# A nanobody interface with holo-ACP synthase

An arginine on a helix, directly beside a tyrosine, marks this site on holo-ACP synthase from Pseudomonas aeruginosa. Nearby lie several phenylalanines, a tryptophan and a group of acidic residues. The binder is a 122-residue nanobody. All structures and binding effects described here are model predictions, and experiments might show otherwise.

Target sequence: MPESIIKGHGLDIVDVDEFATLFSGEKITFLSRYFTEKELSATPNDQRRFSRLAGRFAAKEATLKALMTAWGDGVSFTDVEILNHSTGAPWVRLHRKLDALAKDKGISEFHISISHTEKLAVASSIAISAS

Starting nanobody sequence: QVQLQESGGGLVQAGDSLRLSCTTSGSSYRILEVGWFRQAPGEEREFGASILLDGRTDYADSVKGRFTISRDNAKNTVYLQMNSLKAEDTAVYYCAAAALTPNSRPGGYNYWGQGTQVTVSS

Predicted structure:
Amino acid sequence: MPESIIKGHGLDIVDVDEFATLFSGEKITFLSRYFTEKELSATPNDQRRFSRLAGRFAAKEATLKALMTAWGDGVSFTDVEILNHSTGAPWVRLHRKLDALAKDKGISEFHISISHTEKLAVASSIAISAS
Amino acid sequence: QVQLQESGGGLVQAGDSLRLSCTTSGSSYRILEVGWFRQAPGEEREFGASILLDGRTDYADSVKGRFTISRDNAKNTVYLQMNSLKAEDTAVYYCAAAALTPNSRPGGYNYWGQGTQVTVSS
Repeated sequence: MPESIIKGHGLDIVDVDEFATLFSGEKITFLSRYFTEKELSATPNDQRRFSRLAGRFAAKEATLKALMTAWGDGVSFTDVEILNHSTGAPWVRLHRKLDALAKDKGISEFHISISHTEKLAVASSIAISAS
Repeated sequence: QVQLQESGGGLVQAGDSLRLSCTTSGSSYRILEVGWFRQAPGEEREFGASILLDGRTDYADSVKGRFTISRDNAKNTVYLQMNSLKAEDTAVYYCAAAALTPNSRPGGYNYWGQGTQVTVSS
């Protein structure tokens, strides 16, 4: 097995009610500003939609923290895409400048975990290099 | 709670420029967007410009090309540079934020400043 080295770790917590209240508002704030079309279509439109999206939002934040970088300057929320394997396990796809940054740091993958209650969504992201 | 304070309004002549400032303060908040809105007497409040946390911007057609929104994160301040001002730009200008806070209010832009008057004379 190749040796793996932890390059960074990020954690984020999102209040589900605050998230739902903000993003259920009308025409001023749209989910498409923060989520890709693939992320939105993969999230069922049921009563748990906002807790799942809050979890993905937290995962985007956690991943950015694991990379020790910030939003802006060519790094957008949609450059961190949270997707699911067929098993349901989440994984991270990076785009554009952020993908290049991760590769420059020698990061080959992220291990993410998302958990939520009715009130809180929590996400952890561990940046891993293959030595 | 998020607090927003506008400054920079005033009386100017048509063709002049003016720069508005919106300073944010408060505790335990995460601001995702800041926007500038305006309201002329007897009219509905209308969107002018917005800037997202990731730096993307959006503009209403009526101000596109004349107004520029920008941010200085070190000063927690969002600016609206208004060039080539016209009489129809006369309004009270409000900054607003879409923020995640422990005591969230409903709606997208859930925190609003008190407004600053901009008057453009011909």

Numbering runs sequentially along each chain, without an antibody scheme. Each design is made from, and compared with, the best so far, called the working design.

## The charged contacts and their surroundings

The first design combines Arg30 to Gln with Pro106 to Leu and is predicted to bind far less strongly than the starting nanobody. The binder's Arg30, in CDR1, forms salt bridges with the target's Asp12 and Glu61 and a hydrogen bond to the backbone of Ile13, whereas Pro106, in CDR3, only grazes Thr21. The variant has no reliable pose. Losing the positive charge is the likelier cause, although the edits are not separated.

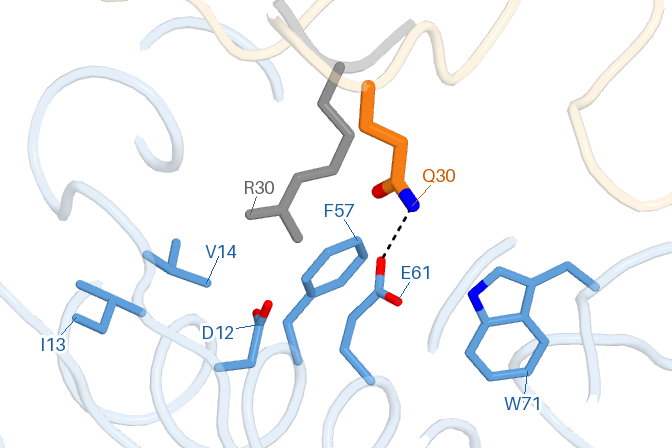
Arg30 to Gln near the target's Asp12, Ile13 and Glu61, with the old side chain gray, the new one orange and target residues blue. Here and below, any dashes link polar atoms that lie close in one sampled model; some don't hold up in repeat predictions, and the text doesn't count them.

For Arg56 to Leu with Asp58 to Ser, both in CDR2, predicted binding is lower. Arg56 hydrogen-bonds to the backbone of the target's Arg33, and Asp58 forms a salt bridge with its side chain. Leucine offers only packing and serine a hydrogen bond, probably a poorer match for this charged residue.

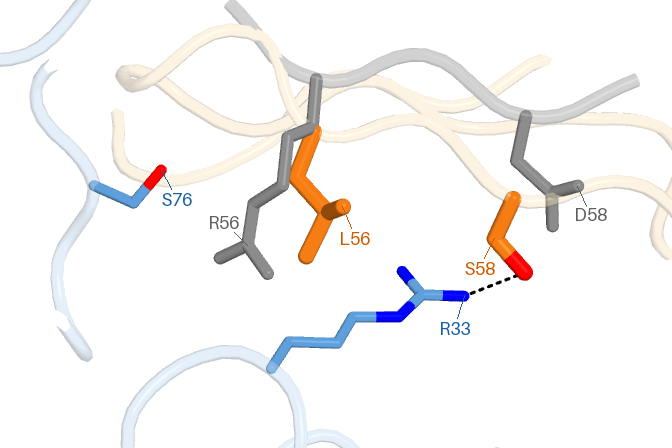
Arg56 to Leu and Asp58 to Ser, with the target's Arg33 and Ser76.

Following Tyr109 to Phe in CDR3, the modelled complex is about equally stable. Neither ring makes steady target contact, so the hydroxyl appears dispensable. The binder's Glu33 stops packing against the target's Arg33, without evident cost.

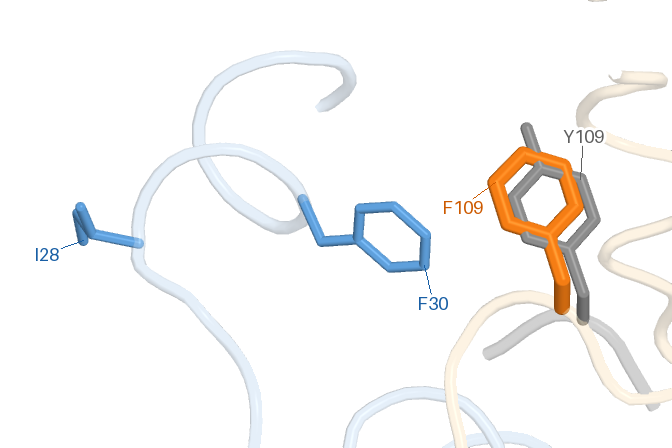
Tyr109 to Phe, with the target's Ile28 and Phe30.

With Glu33 to Tyr and Arg56 to Trp, the predicted association is weaker. The binder's Glu33 had made a salt bridge with the target's Arg33 and a hydrogen bond to Tyr34. Tyrosine instead reaches Lys27, Phe30 and the Leu22 backbone, while tryptophan trades the hydrogen bond of Arg56 for packing on Arg33. The pose shifts, and the binder's Asp54 loses hold of the target's Phe77. New packing apparently cannot replace these polar contacts.

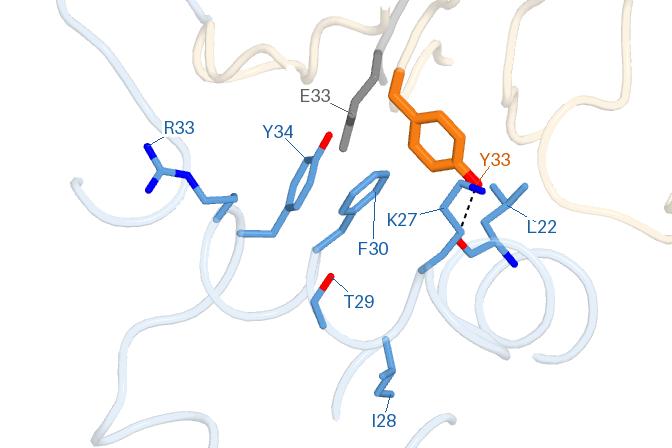
Glu33 to Tyr, with the target's Leu22, Lys27, Phe30, Arg33 and Tyr34.

After Gly108 to Ile in CDR3, predicted recognition of the target is essentially intact. Glycine only brushes the target's Leu22 and Gly25, whereas isoleucine rests against Lys27 and Phe30. The binder's Glu33 again loses its packing on Arg33, and the added bulk brings no net gain.

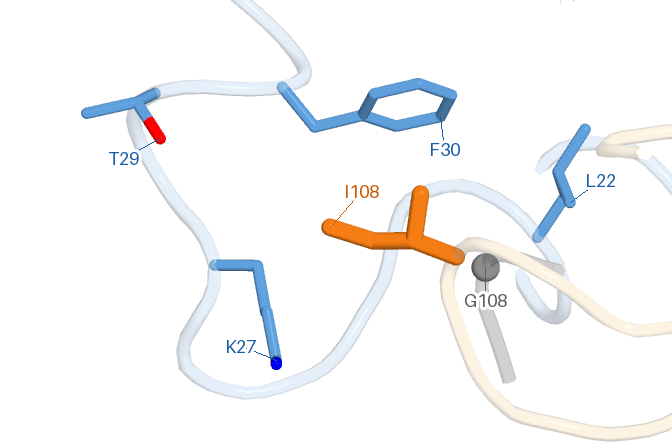
Gly108 to Ile, with the target's Leu22, Lys27 and Phe30.

## The leucines of CDR1 and CDR2

The design carrying Leu32 to Met and Leu53 to Pro is expected to bind less strongly. The binder's Leu32 lies against the target's Leu22, Phe23, Tyr34 and Phe57, and methionine keeps all but Phe23. Leu53 covers the target's Trp71 and Phe77, while proline reaches only Phe77. Either loss of nonpolar contact could contribute.

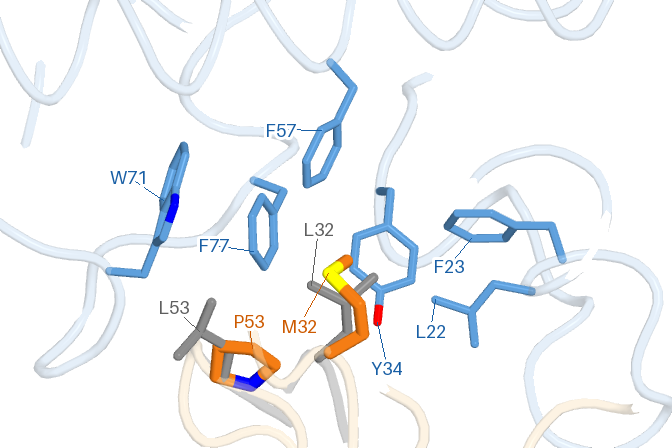
Leu32 to Met and Leu53 to Pro, with the target's Phe23, Tyr34, Phe57, Trp71 and Phe77.

For Leu52 to Asp in CDR2, computed binding is far lower. Leucine packs against the target's Arg33, and with aspartate no dependable pose emerges. Although an acid might seem to suit arginine, this short side chain may sacrifice the packing without placing its charge usefully. None of these designs displaces the starting nanobody.

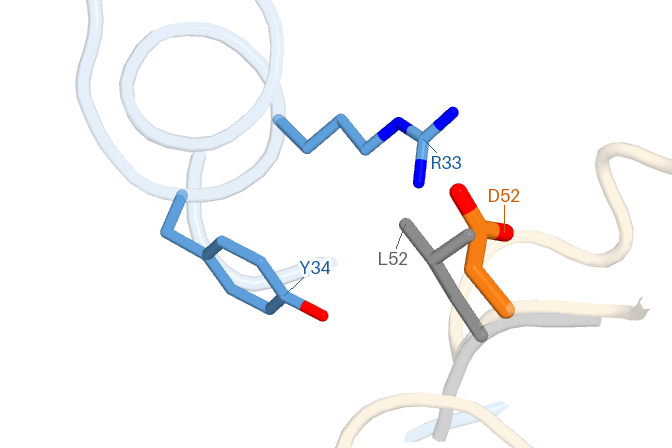
Leu52 to Asp, with the target's Arg33 and Tyr34.

## The CDR3 loop

Following Thr101 to Val and Arg105 to Gln, the predicted complex is about as stable as before. Old and new side chains alike make only glancing contact, position 101 with the target's Glu18 and position 105 with Thr21. The working design stays unchanged.

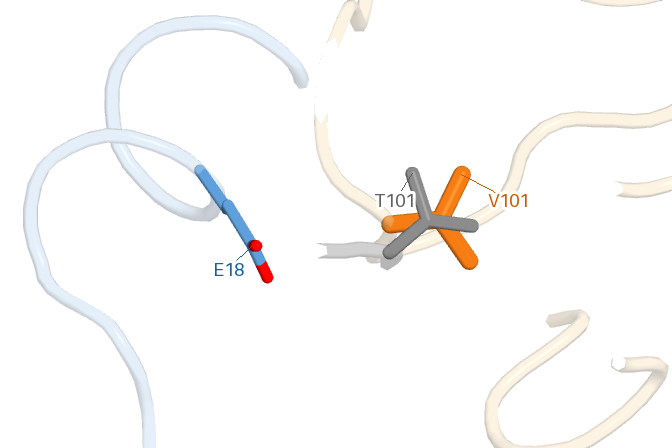
Thr101 to Val, with the target's Glu18.

In the Ser104 to Gly design, the modelled interaction is stronger. Serine has no steady target contact, whereas glycine grazes the target's Thr21, and the binder's Pro106 now packs against that threonine. Glycine's backbone freedom may let the loop settle closer. This becomes the working design.

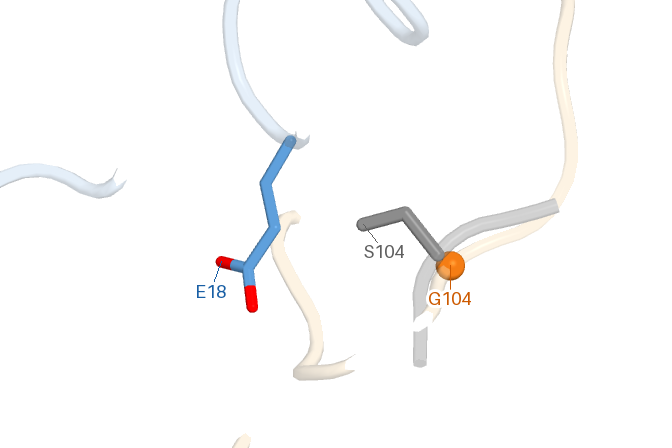
Ser104 to Gly, with the target's Glu18.

With Tyr109 to Gly, predicted recognition is far better. Tyrosine by now just touches the target's Arg33, while glycine lies lightly against Glu18, Thr21 and Leu22 in a shifted pose. The binder's Glu33 gains a hydrogen bond and packing with the target's Thr29, and framework Phe37 meets Ile28. In exchange, the binder's Arg30 loses its bond to Ile13, Leu32 leaves Phe23, and Pro106 no longer packs on Thr21. Since phenylalanine changed little here, the ring itself probably obstructed this fit. The edit is carried forward.

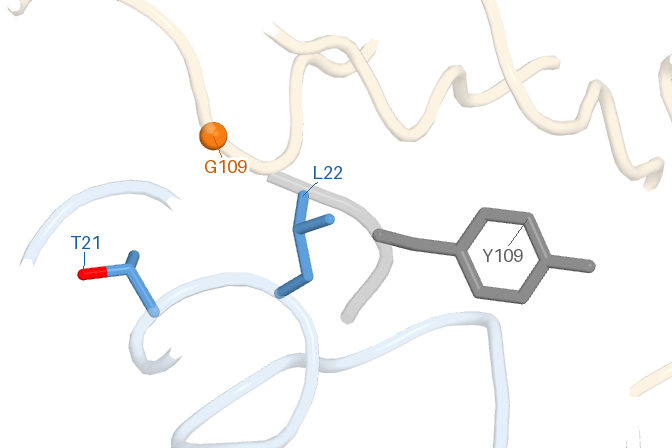
Tyr109 to Gly, with the old binder laid onto the new pose and the target's Thr21 and Leu22.

The design adding Pro102 to Leu and Pro106 to Gly is predicted to bind more strongly still. Position 102 has no steady target contact either way, and position 106 continues to skim the target's Asp15 and Glu18. The binder's Ala98, however, gains packing on Thr29. Removing the prolines may relax the loop, though neither edit can be credited alone. Both join the working design.

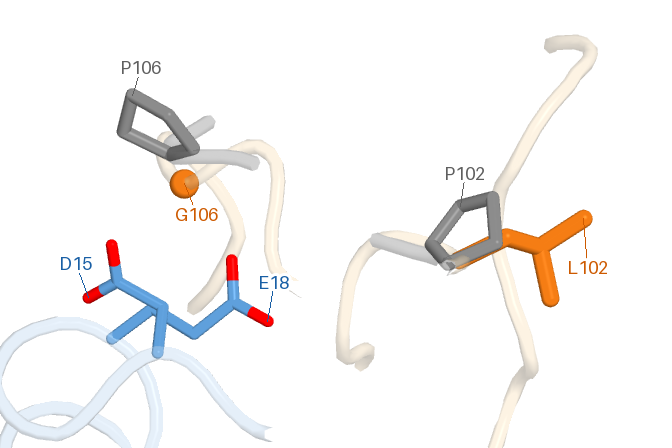
Pro102 to Leu and Pro106 to Gly, with the target's Asp15 and Glu18.

## The aromatic patch and the target's Arg33

For Leu32 to Val with Leu100 to Trp, predicted binding is far lower. Valine keeps contact with the target's Tyr34 but exchanges Phe57 for Phe77. Leu100, in CDR3, sits against the target's Glu18, Phe19, Leu22 and Phe57, and tryptophan adds Val14. Elsewhere, the binder's Arg30 loses its salt bridge to Asp12, Leu53 its packing on Phe77, and Asp54 its bond to the Phe77 backbone. Changing both side-chain sizes may unseat the neighbouring contacts.

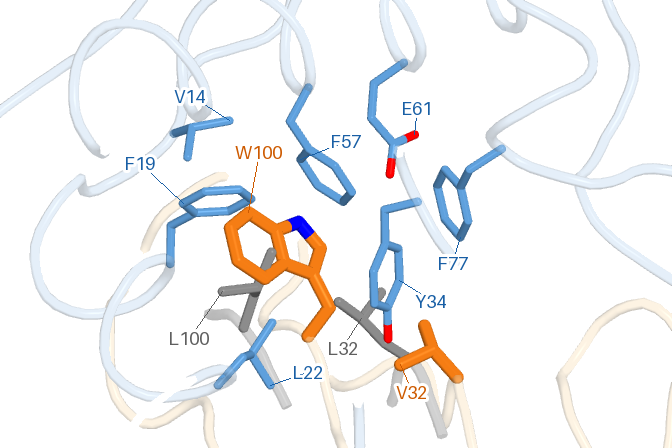
Leu32 to Val and Leu100 to Trp, with the target's Val14, Phe19, Leu22, Tyr34, Phe57 and Phe77.

Following Leu52 to Glu, the computed complex is about equally stable. Glutamate preserves the packing on the target's Arg33 and adds a salt bridge, perhaps offset as the binder's Arg30 parts from Asp12 and Asp54 from Phe77. Its extra length may explain the contrast with aspartate, although that edit was made in an earlier working design.

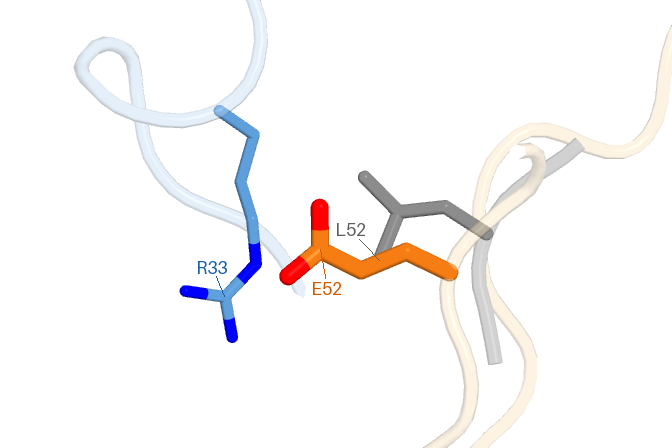
Leu52 to Glu, with the target's Arg33.

In the Leu52 to Phe design, the predicted association is about as strong as in the working design. The ring extends the packing from the target's Arg33 to Tyr34 and Phe77, but the binder's Arg30 loses Asp12 and Leu32 loses Phe57. Gains and losses seem to cancel, and leucine stays.

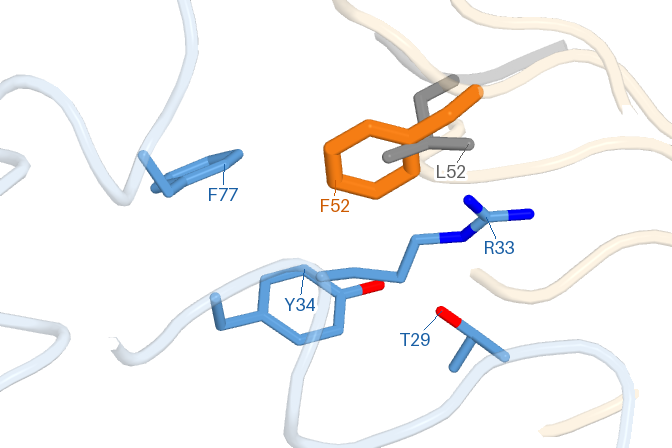
Leu52 to Phe, with the target's Arg33, Tyr34 and Phe77.

## The margins of the interface

After Ala97 to Val in CDR3, modelled recognition is essentially unchanged. Both side chains merely brush the target's Ile28, so the larger one adds nothing evident.

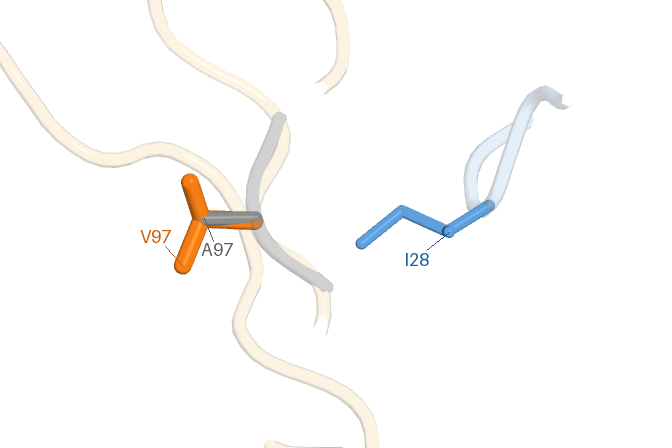
Ala97 to Val, with the target's Ile28.

The design pairing Leu32 to Ile with Asn103 to Trp is expected to bind about as strongly as the working design. Isoleucine retains the target's Tyr34 and Phe57, adding Leu22 and a backbone hydrogen bond to Tyr34, while the binder's Glu33 and Ala98 lose packing on Thr29. Tryptophan, like asparagine, scarcely reaches the target's Ile13.

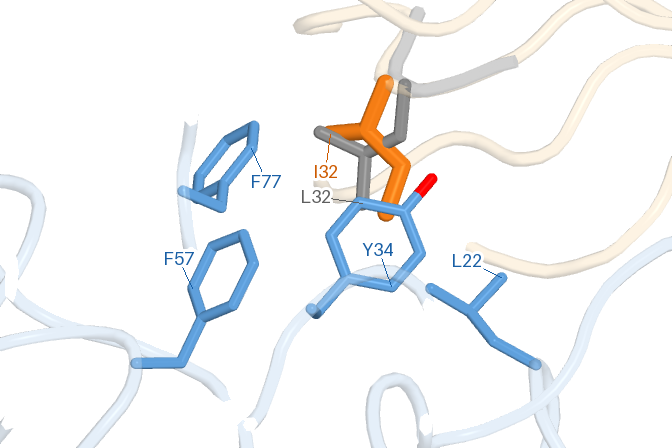
Leu32 to Ile, with the target's Leu22, Tyr34 and Phe57.

For Gly106 to Asn, predicted binding is steady. Asparagine turns a light touch on the target's Asp15 into packing and a hydrogen bond, yet the contacts do not explain why this brings no gain. Glycine is retained.

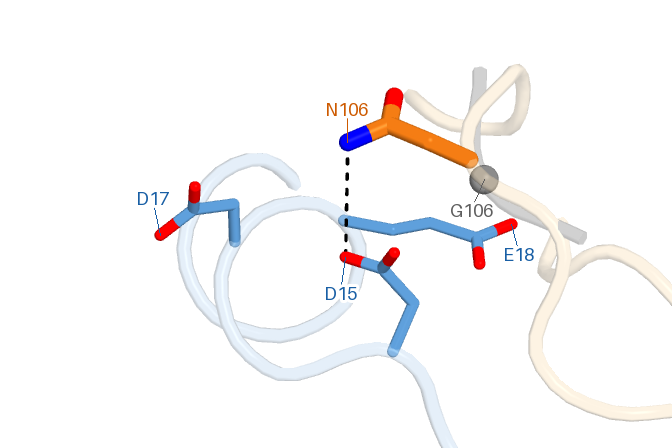
Gly106 to Asn, with the target's Asp15 and Glu18.

Following Gly104 to Leu, the modelled complex is far less stable. Glycine lies close to the target's Ile13, Val14, Asp15 and Leu120, and leucine leaves no credible pose. Together with the earlier gain over serine, this suggests that the loop needs glycine's small size or flexibility here.

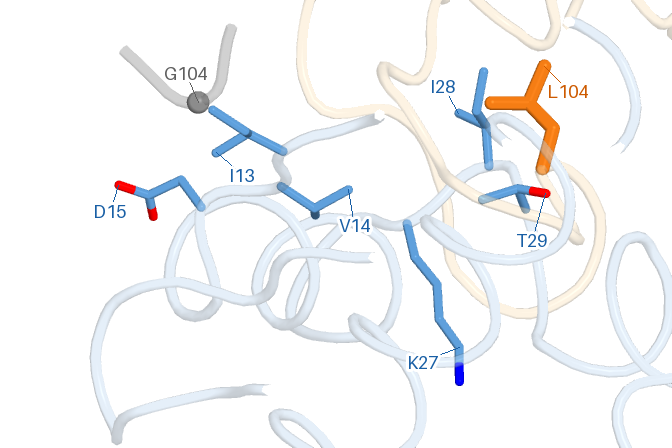
Gly104 to Leu laid onto the earlier design's pose, with the target's Ile13, Val14 and Asp15.

## The complete interface

The best design carries Pro102 to Leu, Ser104 to Gly, Pro106 to Gly and Tyr109 to Gly, all in CDR3. It is predicted to bind far more strongly than the starting nanobody, with a confidently modelled interface.

Final nanobody sequence: QVQLQESGGGLVQAGDSLRLSCTTSGSSYRILEVGWFRQAPGEEREFGASILLDGRTDYADSVKGRFTISRDNAKNTVYLQMNSLKAEDTAVYYCAAAALTLNGRGGGGNYWGQGTQVTVSS

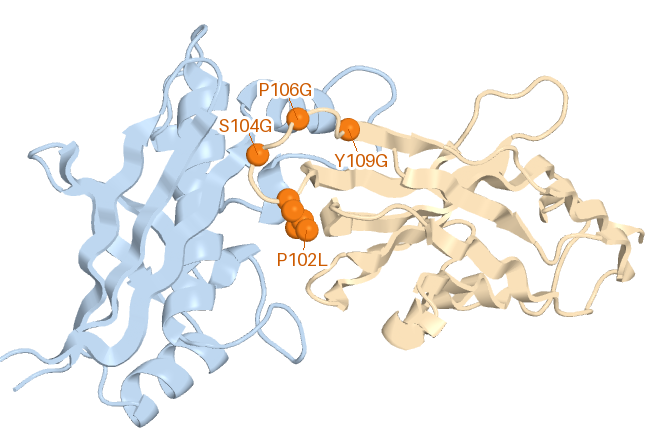
The whole final complex, with the target pale blue, the binder pale orange and side chains that differ from the start as orange spheres.

The predictions favor a binder that matches the target's charges: arginine at 30 for Asp12 and Glu61, and Glu33, Arg56 and Asp58 around the target's Arg33. They favor medium-sized aliphatic side chains at binder positions 32, 53 and 100, against the target's Phe19, Leu22, Tyr34, Phe57, Trp71 and Phe77, though these positions were edited only in pairs. Position 52 accepts leucine, glutamate or phenylalanine, each able to pack along the target's Arg33.

In CDR3, they favor glycine at 104 and 109 and the joint removal of the prolines at 102 and 106. In the resulting pose, the binder's Thr101, Gly107 and Gly108 hydrogen-bond to the target's Glu18, and Asn110 to the backbone of Thr21 and Leu22, while Phe37, Ala96, Ala98 and Trp112 gather around the target's Ile28. The changes to avoid are aspartate at 52, bulk at 104 or 109, and probably removing the charged partners or resizing the central leucines.